The target is a putative copper-dependent oxidase from Shewanella.

Target sequence: MMLRVVLFLMLFGTWQSMAAEVSPLVNIGSEWRYYDGSKAPNYQWHTVDFDDSNWSVGKAQFGYGEGDEVTETSFGEQATAKPIAQLFRHYFIVDSLPSEPLTLNLLVDDGAIIFINGQEAYRANLPAQYHVSAQATGTFIEHVWLSVPLDARLVKPGKNVIAVAVHQLSATSTDISFDLGLFY

Starting minibinder sequence: QSRRIRNFIITFMIEVKRLSPKLSDEEREAILRRLVEEEGLDFEKFMAGEGPTPEEINRVLRRYRAVVKQ

Folding the sequences together gives this model.
Amino acid sequence: MMLRVVLFLMLFGTWQSMAAEVSPLVNIGSEWRYYDGSKAPNYQWHTVDFDDSNWSVGKAQFGYGEGDEVTETSFGEQATAKPIAQLFRHYFIVDSLPSEPLTLNLLVDDGAIIFINGQEAYRANLPAQYHVSAQATGTFIEHVWLSVPLDARLVKPGKNVIAVAVHQLSATSTDISFDLGLFY
Amino acid sequence: QSRRIRNFIITFMIEVKRLSPKLSDEEREAILRRLVEEEGLDFEKFMAGEGPTPEEINRVLRRYRAVVKQ
Repeated sequence: MMLRVVLFLMLFGTWQSMAAEVSPLVNIGSEWRYYDGSKAPNYQWHTVDFDDSNWSVGKAQFGYGEGDEVTETSFGEQATAKPIAQLFRHYFIVDSLPSEPLTLNLLVDDGAIIFINGQEAYRANLPAQYHVSAQATGTFIEHVWLSVPLDARLVKPGKNVIAVAVHQLSATSTDISFDLGLFY
Repeated sequence: QSRRIRNFIITFMIEVKRLSPKLSDEEREAILRRLVEEEGLDFEKFMAGEGPTPEEINRVLRRYRAVVKQ
């Protein structure tokens, strides 16, 4: 009832009213630390204690090749030898443990693996044995968002980290895309 | 399943605004109503997250993107 009224008012009303009724853990279009370098990434990049202070910072959507990115990431000097993966990290606060599954809304091209607090939470279009140099095993329809439930036990009270690797089909792929929302 | 769909409609609405930052809410609604109804769906129920599937929501979003980027 109340959520329906708030959503309807968002189309005819103020943005302020919508913000008061929505409390995501990770907002769509939020700021992430990212690594788009040519060197092999640190193998601990996805862990809780990894120091990402020297990584670049930007707002989602990330990527290249589509022209609608907020943050255009680099593919290095050679269009035919692009790094296969780009890495992203975001910190978020959980005030109390949720009792129901979380909602993950994900925009990604071509494949992704997601870790929450160092634990794998979701994987799409990647081989069963993950490694950071893996080629994606498939792709998504362009501009399609995924919506999946995640186990509430992946988060803890206080500071949490979500880490994402986005992988291309090949070193010659023409585009990459990433954005994410996480909701109670 | 309705909570997840409602959260997906929230994502959808954020994207609609990001895709059309210069349109008024009235202009956005006019386009959305047309597109939702062309899919054979009820606009008010769609926006409330009552009945639409993720596939239907994505189809409307992709068509909205195509309309506003012309």

All structures, and all verdicts on whether an edit strengthens, weakens or preserves binding, are computed rather than measured.

The first mutant is R4W, in helix 1 of the binder, where Arg4 lies against target Val148 and Pro149. Computed binding stays about the same, so the starting design remains the running best. The tryptophan rests on target Thr103 instead, apparently exchanging one contact patch for another of similar value.

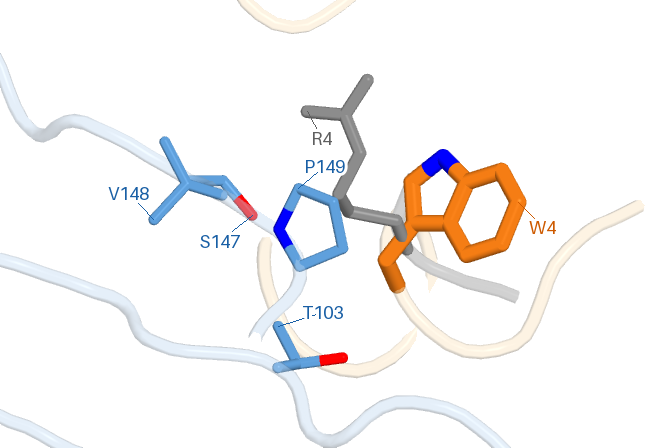
R4W beside target Thr103, Val148 and Pro149, with the old side chain gray, the new one orange and target residues blue. Only one of the repeated predictions is pictured each time, with dashes for its possible hydrogen bonds; a bond that most other predictions lack is treated as absent in the text.

Next door, R3F replaces a binder arginine that forms a salt bridge with target Glu100, leans on target Tyr184 and hydrogen-bonds to that tyrosine's backbone. The calculation has no real preference, and the edit is not kept. Phenylalanine still touches Tyr184, but the arginine's polar contacts disappear, as does the bond from binder Asn7 to the Tyr184 backbone. This suggests that these particular bonds are dispensable.

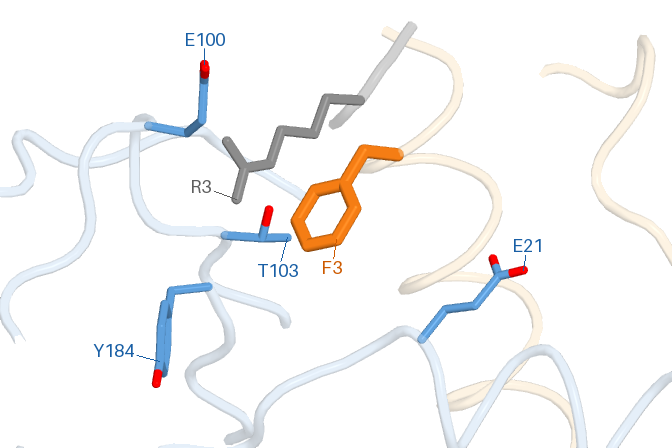
R3F with target Glu100, Thr103 and Tyr184.

L61K puts a charge in helix 4, where binder Leu61 only grazes target Trp145. Computed binding goes down, and leucine stays. The lysine gains a hydrogen bond to the backbone of target His143, so the contacts alone do not explain the loss. One possibility is that removing water from a charged group near the tryptophan costs more than the bond returns.

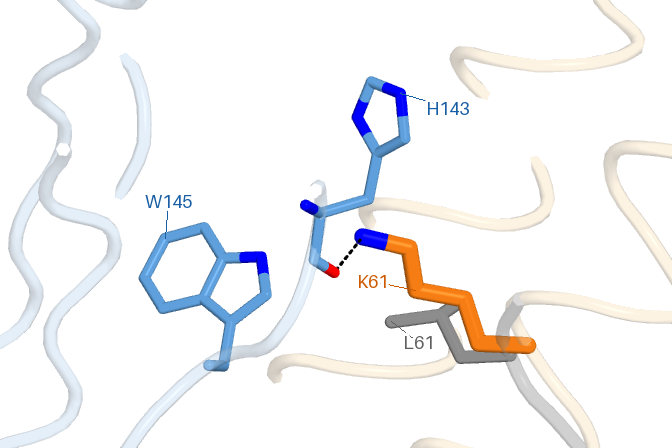
L61K near target His143 and Trp145.

Back in helix 1, T11A shortens binder Thr11, which sits against target Ile28, Asn105 and Trp145 and hydrogen-bonds to Asn105. The mutant is disfavored by the calculation and dropped. Alanine still meets Ile28 and Asn105, but it has no hydroxyl to bond with and no longer reaches Trp145. The backbone hydrogen bond between binder Asn7 and target Asn105 also goes. Threonine probably serves both a polar and a packing role here.

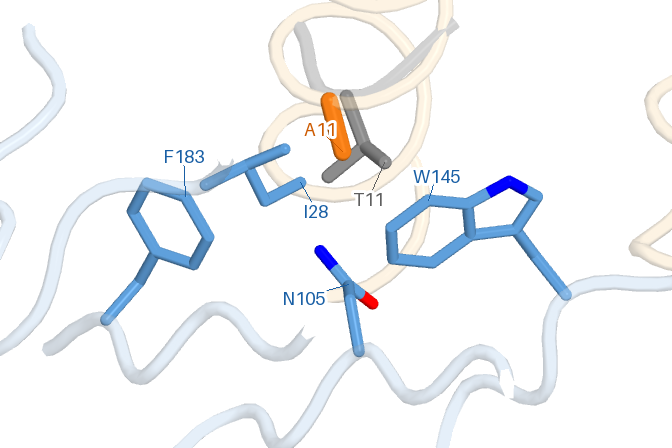
T11A among target Ile28, Asn105, Trp145 and Phe183.

I10V trims a carbon from binder Ile10, a helix 1 residue in contact with target Val22. Computed binding goes up, and this mutant becomes the running best. Valine keeps Val22 and also meets Met18 and Ala19 in a target helix. A smaller side chain can thus touch more of the target, perhaps because it lets the surfaces settle closer while remaining hydrophobic.

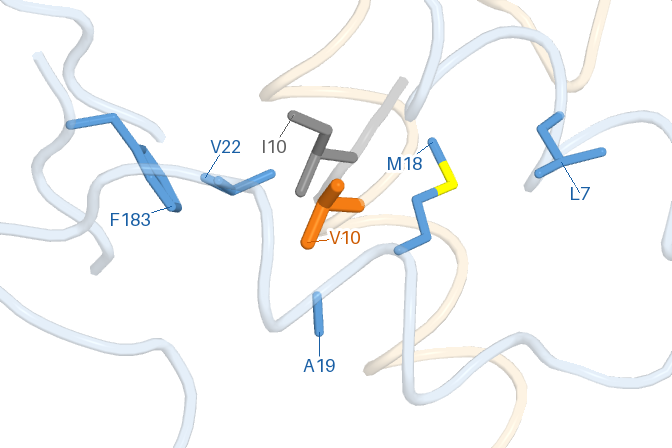
I10V with target Met18, Ala19 and Val22.

With I10V in place, E15Q removes the charge from binder Glu15, which rests on target Trp145 and in the starting structure lies near the like-charged target Asp179. The calculation disfavors the edit, so glutamate is retained. Glutamine still touches Trp145, but binder Arg18 leaves target Gln61, gives up its salt bridge and backbone bond to target Asp68, and pairs with Asp179. The glutamate may help direct that arginine toward the Asp68 loop, a reminder that a charge also acts on its neighbors.

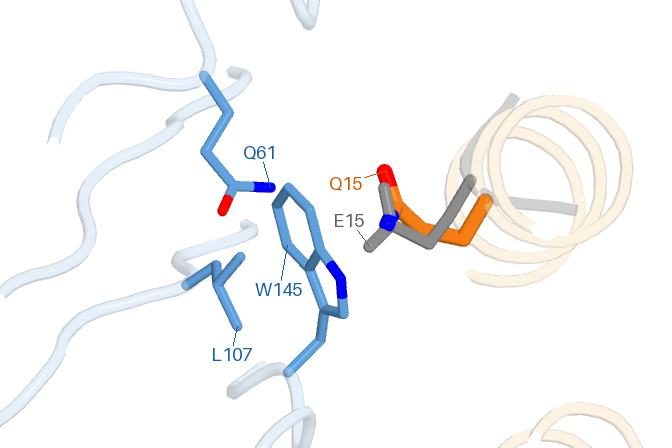
E15Q near target Gln61, Leu107 and Trp145.

E29Q makes the same substitution in helix 2, where binder Glu29 contacts target Phe12. Computed binding holds level, and the running best is unchanged. The glutamine lies against target Phe8 instead. Moving from one aromatic ring to another seems to matter little, and the negative charge appears unnecessary.

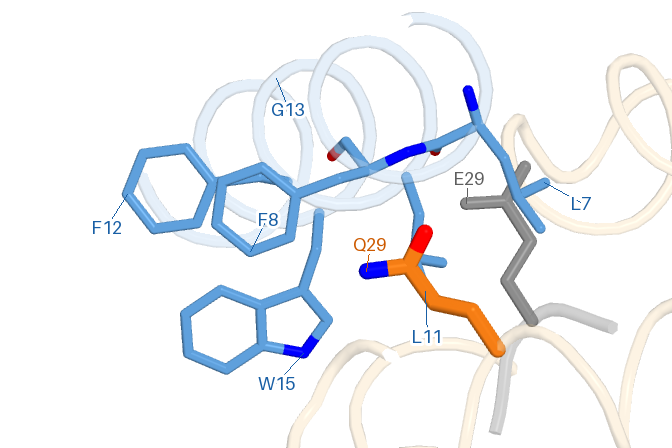
E29Q with target Phe8, Leu11 and Phe12.

I14A cuts binder Ile14, which faces target Ile28 from helix 1, down to a methyl group. This mutant is favored by the calculation, and the running best now carries I10V+I14A. Alanine is enough to keep the Ile28 contact, and binder Arg18, a turn further along, now reaches target Val70. The larger isoleucine may have been holding this part of the helix away from the target.

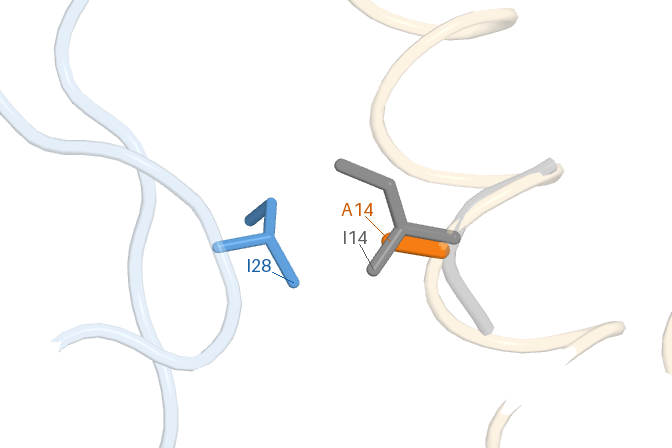
I14A facing target Ile28.

In helix 3, E44D shortens binder Glu44, which has no lasting contact with the target. The edit leaves computed binding essentially unchanged and is set aside. Aspartate finds no stable partner either, although a contact between binder Val10 and target Met18 shows up in this model. A charge-preserving swap at an unengaged position probably has little to act on.

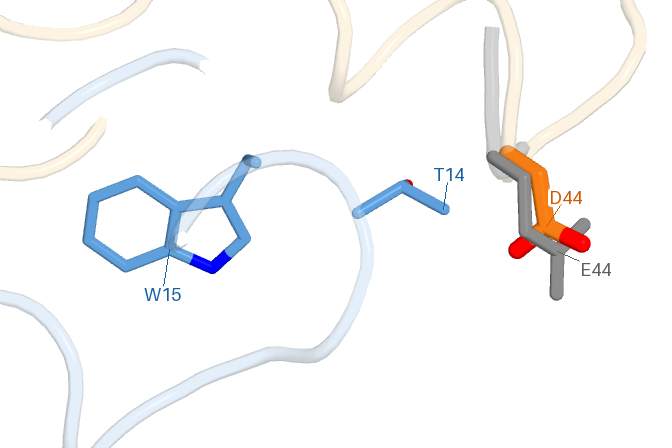
E44D with target Thr14 and Trp15.

N58K alters binder Asn58 in helix 4, which sits against target Val144 and hydrogen-bonds to the backbone of target Trp145. Computed binding goes down sharply, and asparagine stays. Lysine keeps the Val144 contact but loses the bond, and binder Phe8 comes away from target Asn105. A backbone partner has little freedom to move, so it likely demands a polar group at just the distance the short amide provides.

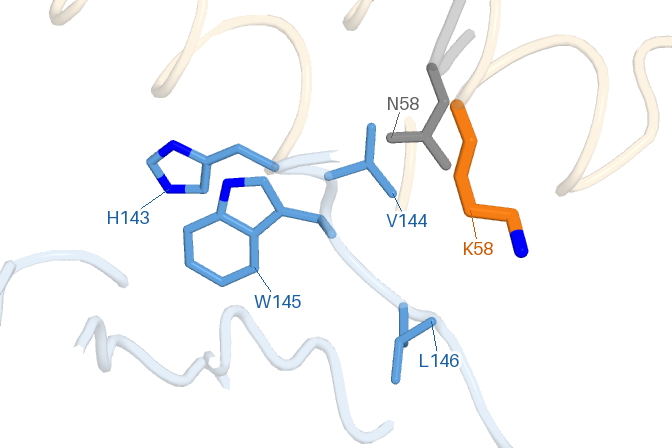
N58K beside target His143, Val144 and Trp145.

T11S removes only the methyl group from binder Thr11, the residue wedged among target Ile28, Asn105 and Trp145. The calculation disfavors this mutant, and it is discarded. Serine preserves the hydrogen bond to Asn105 and the contacts with Ile28 and Asn105, but loses Trp145. A new contact between binder Val10 and target Phe183 does not make up the difference. The hydroxyl alone seems insufficient, which points to a role for the methyl against the tryptophan.

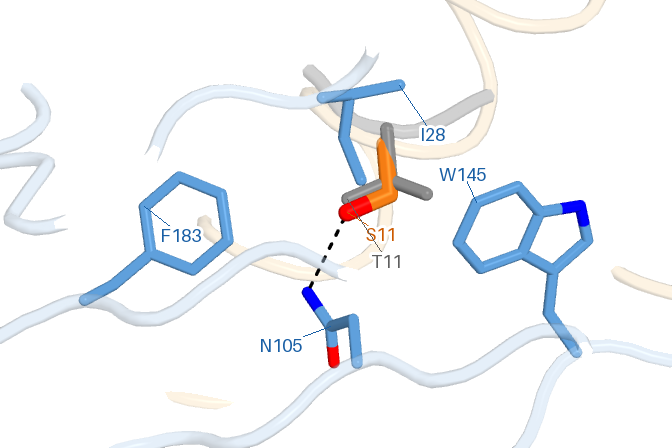
T11S among target Ile28, Asn105, Trp145 and Phe183.

F43Q replaces an aromatic ring in helix 3 with an amide. Binder Phe43 touches target Leu11 in the starting structure but has no consistent partner in the running best. Computed binding hardly moves, and the edit is not adopted. Glutamine just brushes target Leu7 and Phe8, and the binder shifts position. Binder Ile9 and Phe12 meet target Trp15, and binder Arg33 meets target Phe8, while binder Phe8 and Thr11 lose their packing against target Asn105. The gains and losses may roughly cancel.

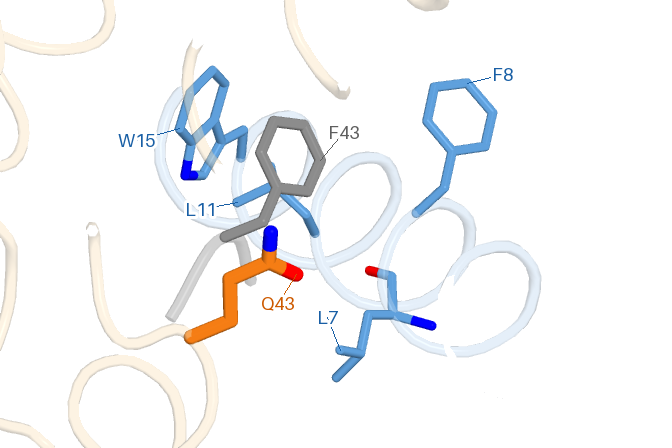
F43Q with target Leu7, Phe8, Leu11 and Trp15.

N58Q keeps the amide of binder Asn58 but adds a methylene to the side chain that touches target Val144 and bonds to the target's Trp145 backbone. The mutant is strongly disfavored by the calculation and goes no further. No reliable placement on the target emerges, so its contacts cannot be read. Taken with the lysine result, this suggests that the site has little tolerance for a longer side chain, even one with the same functional group.

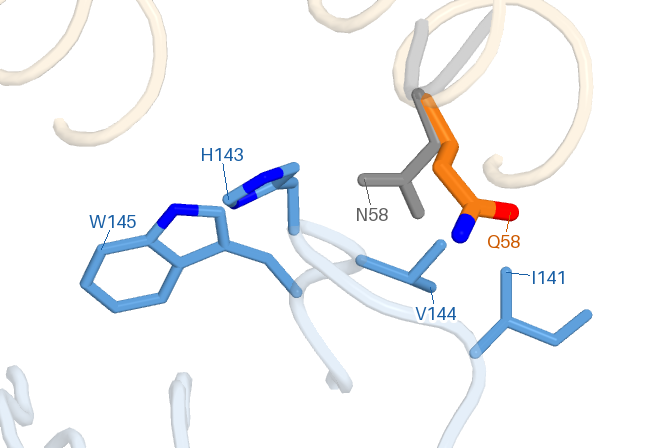
N58Q laid onto the earlier design's pose, near target His143, Val144 and Trp145.

F8E introduces an acid in helix 1, where binder Phe8 lies across target Asn105, Trp145 and Ser147. Computed binding goes down, so the ring is kept. Of those partners glutamate retains only Ser147, and a new bond from binder Lys69 to the backbone of target Glu66 does not compensate. A carboxylate, which prefers water, is probably a poor substitute for a broad nonpolar face next to tryptophan.

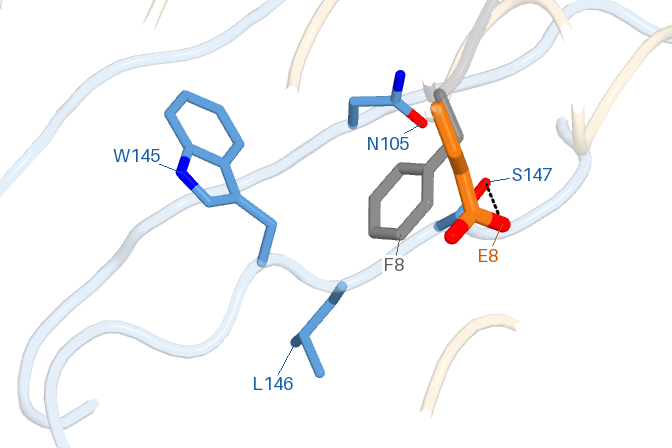
F8E with target Asn105, Trp145 and Ser147.

R4N returns to binder Arg4, which in the running best hydrogen-bonds to the backbone of target Ser147. The calculation rates the two designs about equally, and arginine remains. Asparagine bonds to target Thr103, while binder Asn7 loses its own bond to that residue. The edit seems to redistribute hydrogen bonds without adding anything, and, like R4W, it marks the position as tolerant.

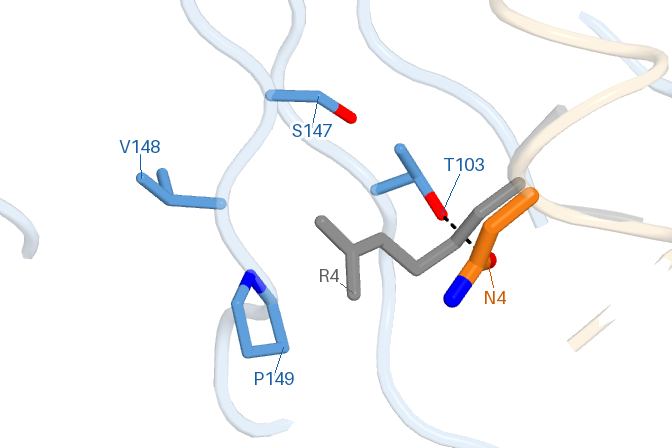
R4N near target Thr103, Ser147, Val148 and Pro149.

N7H places a ring at binder Asn7 in helix 1. The asparagine touches target Phe183, hydrogen-bonds to target Thr103 and the target's Tyr184 backbone, and makes a backbone bond with target Asn105. With this edit computed binding goes up, making I10V+I14A+N7H the running best. Histidine preserves all of those interactions and adds packing against target Val22, Thr103 and Tyr184. Nearby, binder Arg4 trades its bond to target Ser147 for contact with target Pro149, and binder Val10 touches target Met18. The likely advantage is that imidazole can donate and accept hydrogen bonds, as an amide does, while covering more surface.

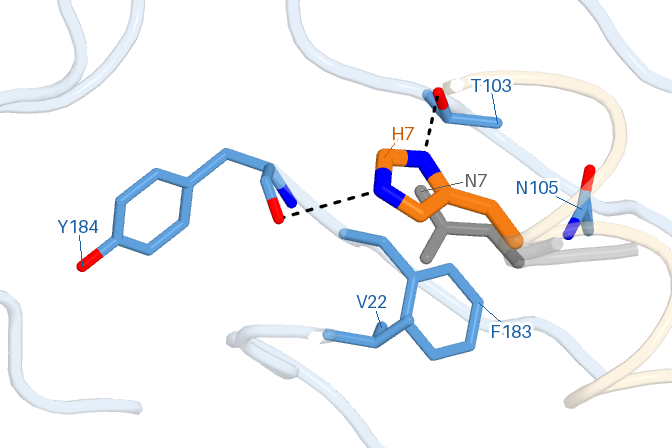
N7H among target Val22, Thr103, Asn105, Phe183 and Tyr184.

E29D shortens binder Glu29, which now lies against target Leu11 and Phe12 and bonds to the Phe12 backbone. There is no appreciable change in computed binding, and the edit is left out. Aspartate makes no persistent contact with the target. Since losing these interactions costs so little, this helix 2 residue probably contributes less than its contacts would suggest.

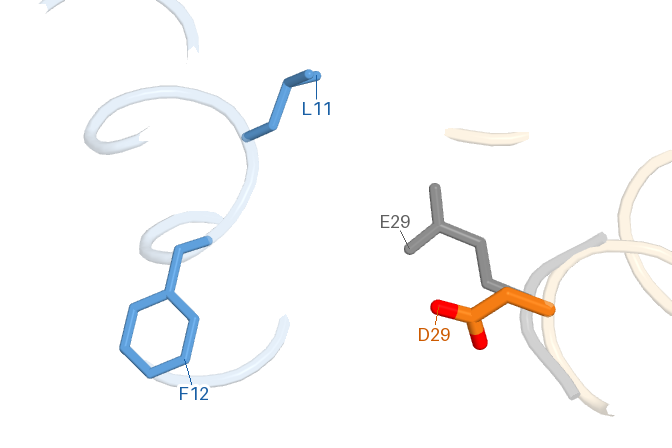
E29D with target Leu11 and Phe12.

T11L puts a larger, purely hydrophobic side chain in place of binder Thr11, which still contacts target Ile28, Asn105 and Trp145 and bonds to Asn105. Computed binding goes down by a wide margin, and threonine is retained. Leucine touches the same residues but cannot form the hydrogen bond. Binder His7 also loses its backbone bond with Asn105, and binder Arg18 leaves target Gln61 and Val70. The extra bulk plausibly disturbs the seating of helix 1 on both sides of the edit.

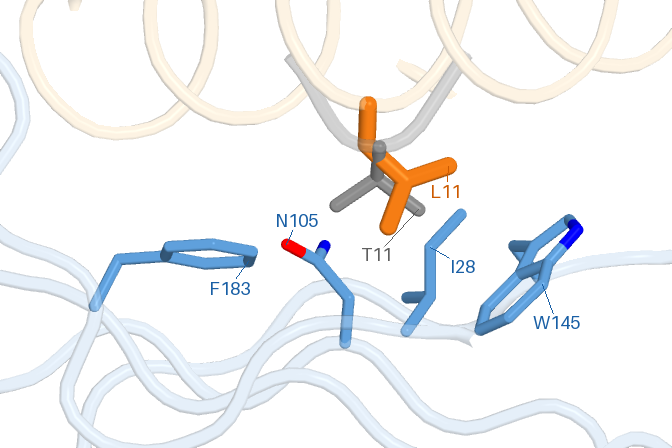
T11L among target Ile28, Asn105, Trp145 and Phe183.

The best design overall is N7H+I10V+I14A. Its computed binding is far above that of the starting design, and its interface is predicted with confidence.

Final sequence: QSRRIRHFIVTFMAEVKRLSPKLSDEEREAILRRLVEEEGLDFEKFMAGEGPTPEEINRVLRRYRAVVKQ

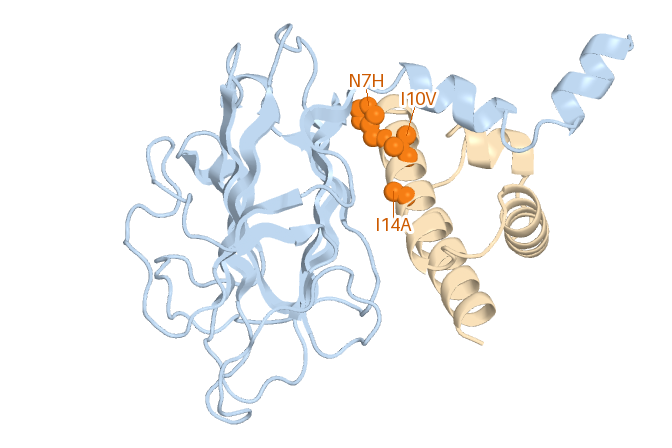
The final complex, with the target pale blue, the binder pale orange and the side chains changed by N7H+I10V+I14A as orange spheres.

Against this target, the predictions favor a binder whose helix 1 fits closely over target Val22, Ile28, Thr103, Asn105 and Trp145. Binder position 7 does better with histidine, which combines hydrogen bonding with ring packing, and position 8 prefers its aromatic ring to an acid. Positions 10 and 14 favor smaller nonpolar side chains, valine and alanine respectively, over isoleucine. Position 11 favors threonine, which offers a hydroxyl to target Asn105 and reaches target Trp145 with little bulk.

In helix 4, the predictions strongly favor asparagine at binder position 58, bonded to the target's Trp145 backbone. They also favor keeping binder Leu61, and binder Glu15 in helix 1, the latter possibly because it supports the pairing of binder Arg18 with target Asp68. Binder positions 3, 4, 29, 43 and 44 tolerate the edits tried, with no clear computed gain. The changes to avoid are a longer side chain at 58, either enlarging or trimming Thr11, an acid at 8, a lysine at 61 and loss of the charge at 15.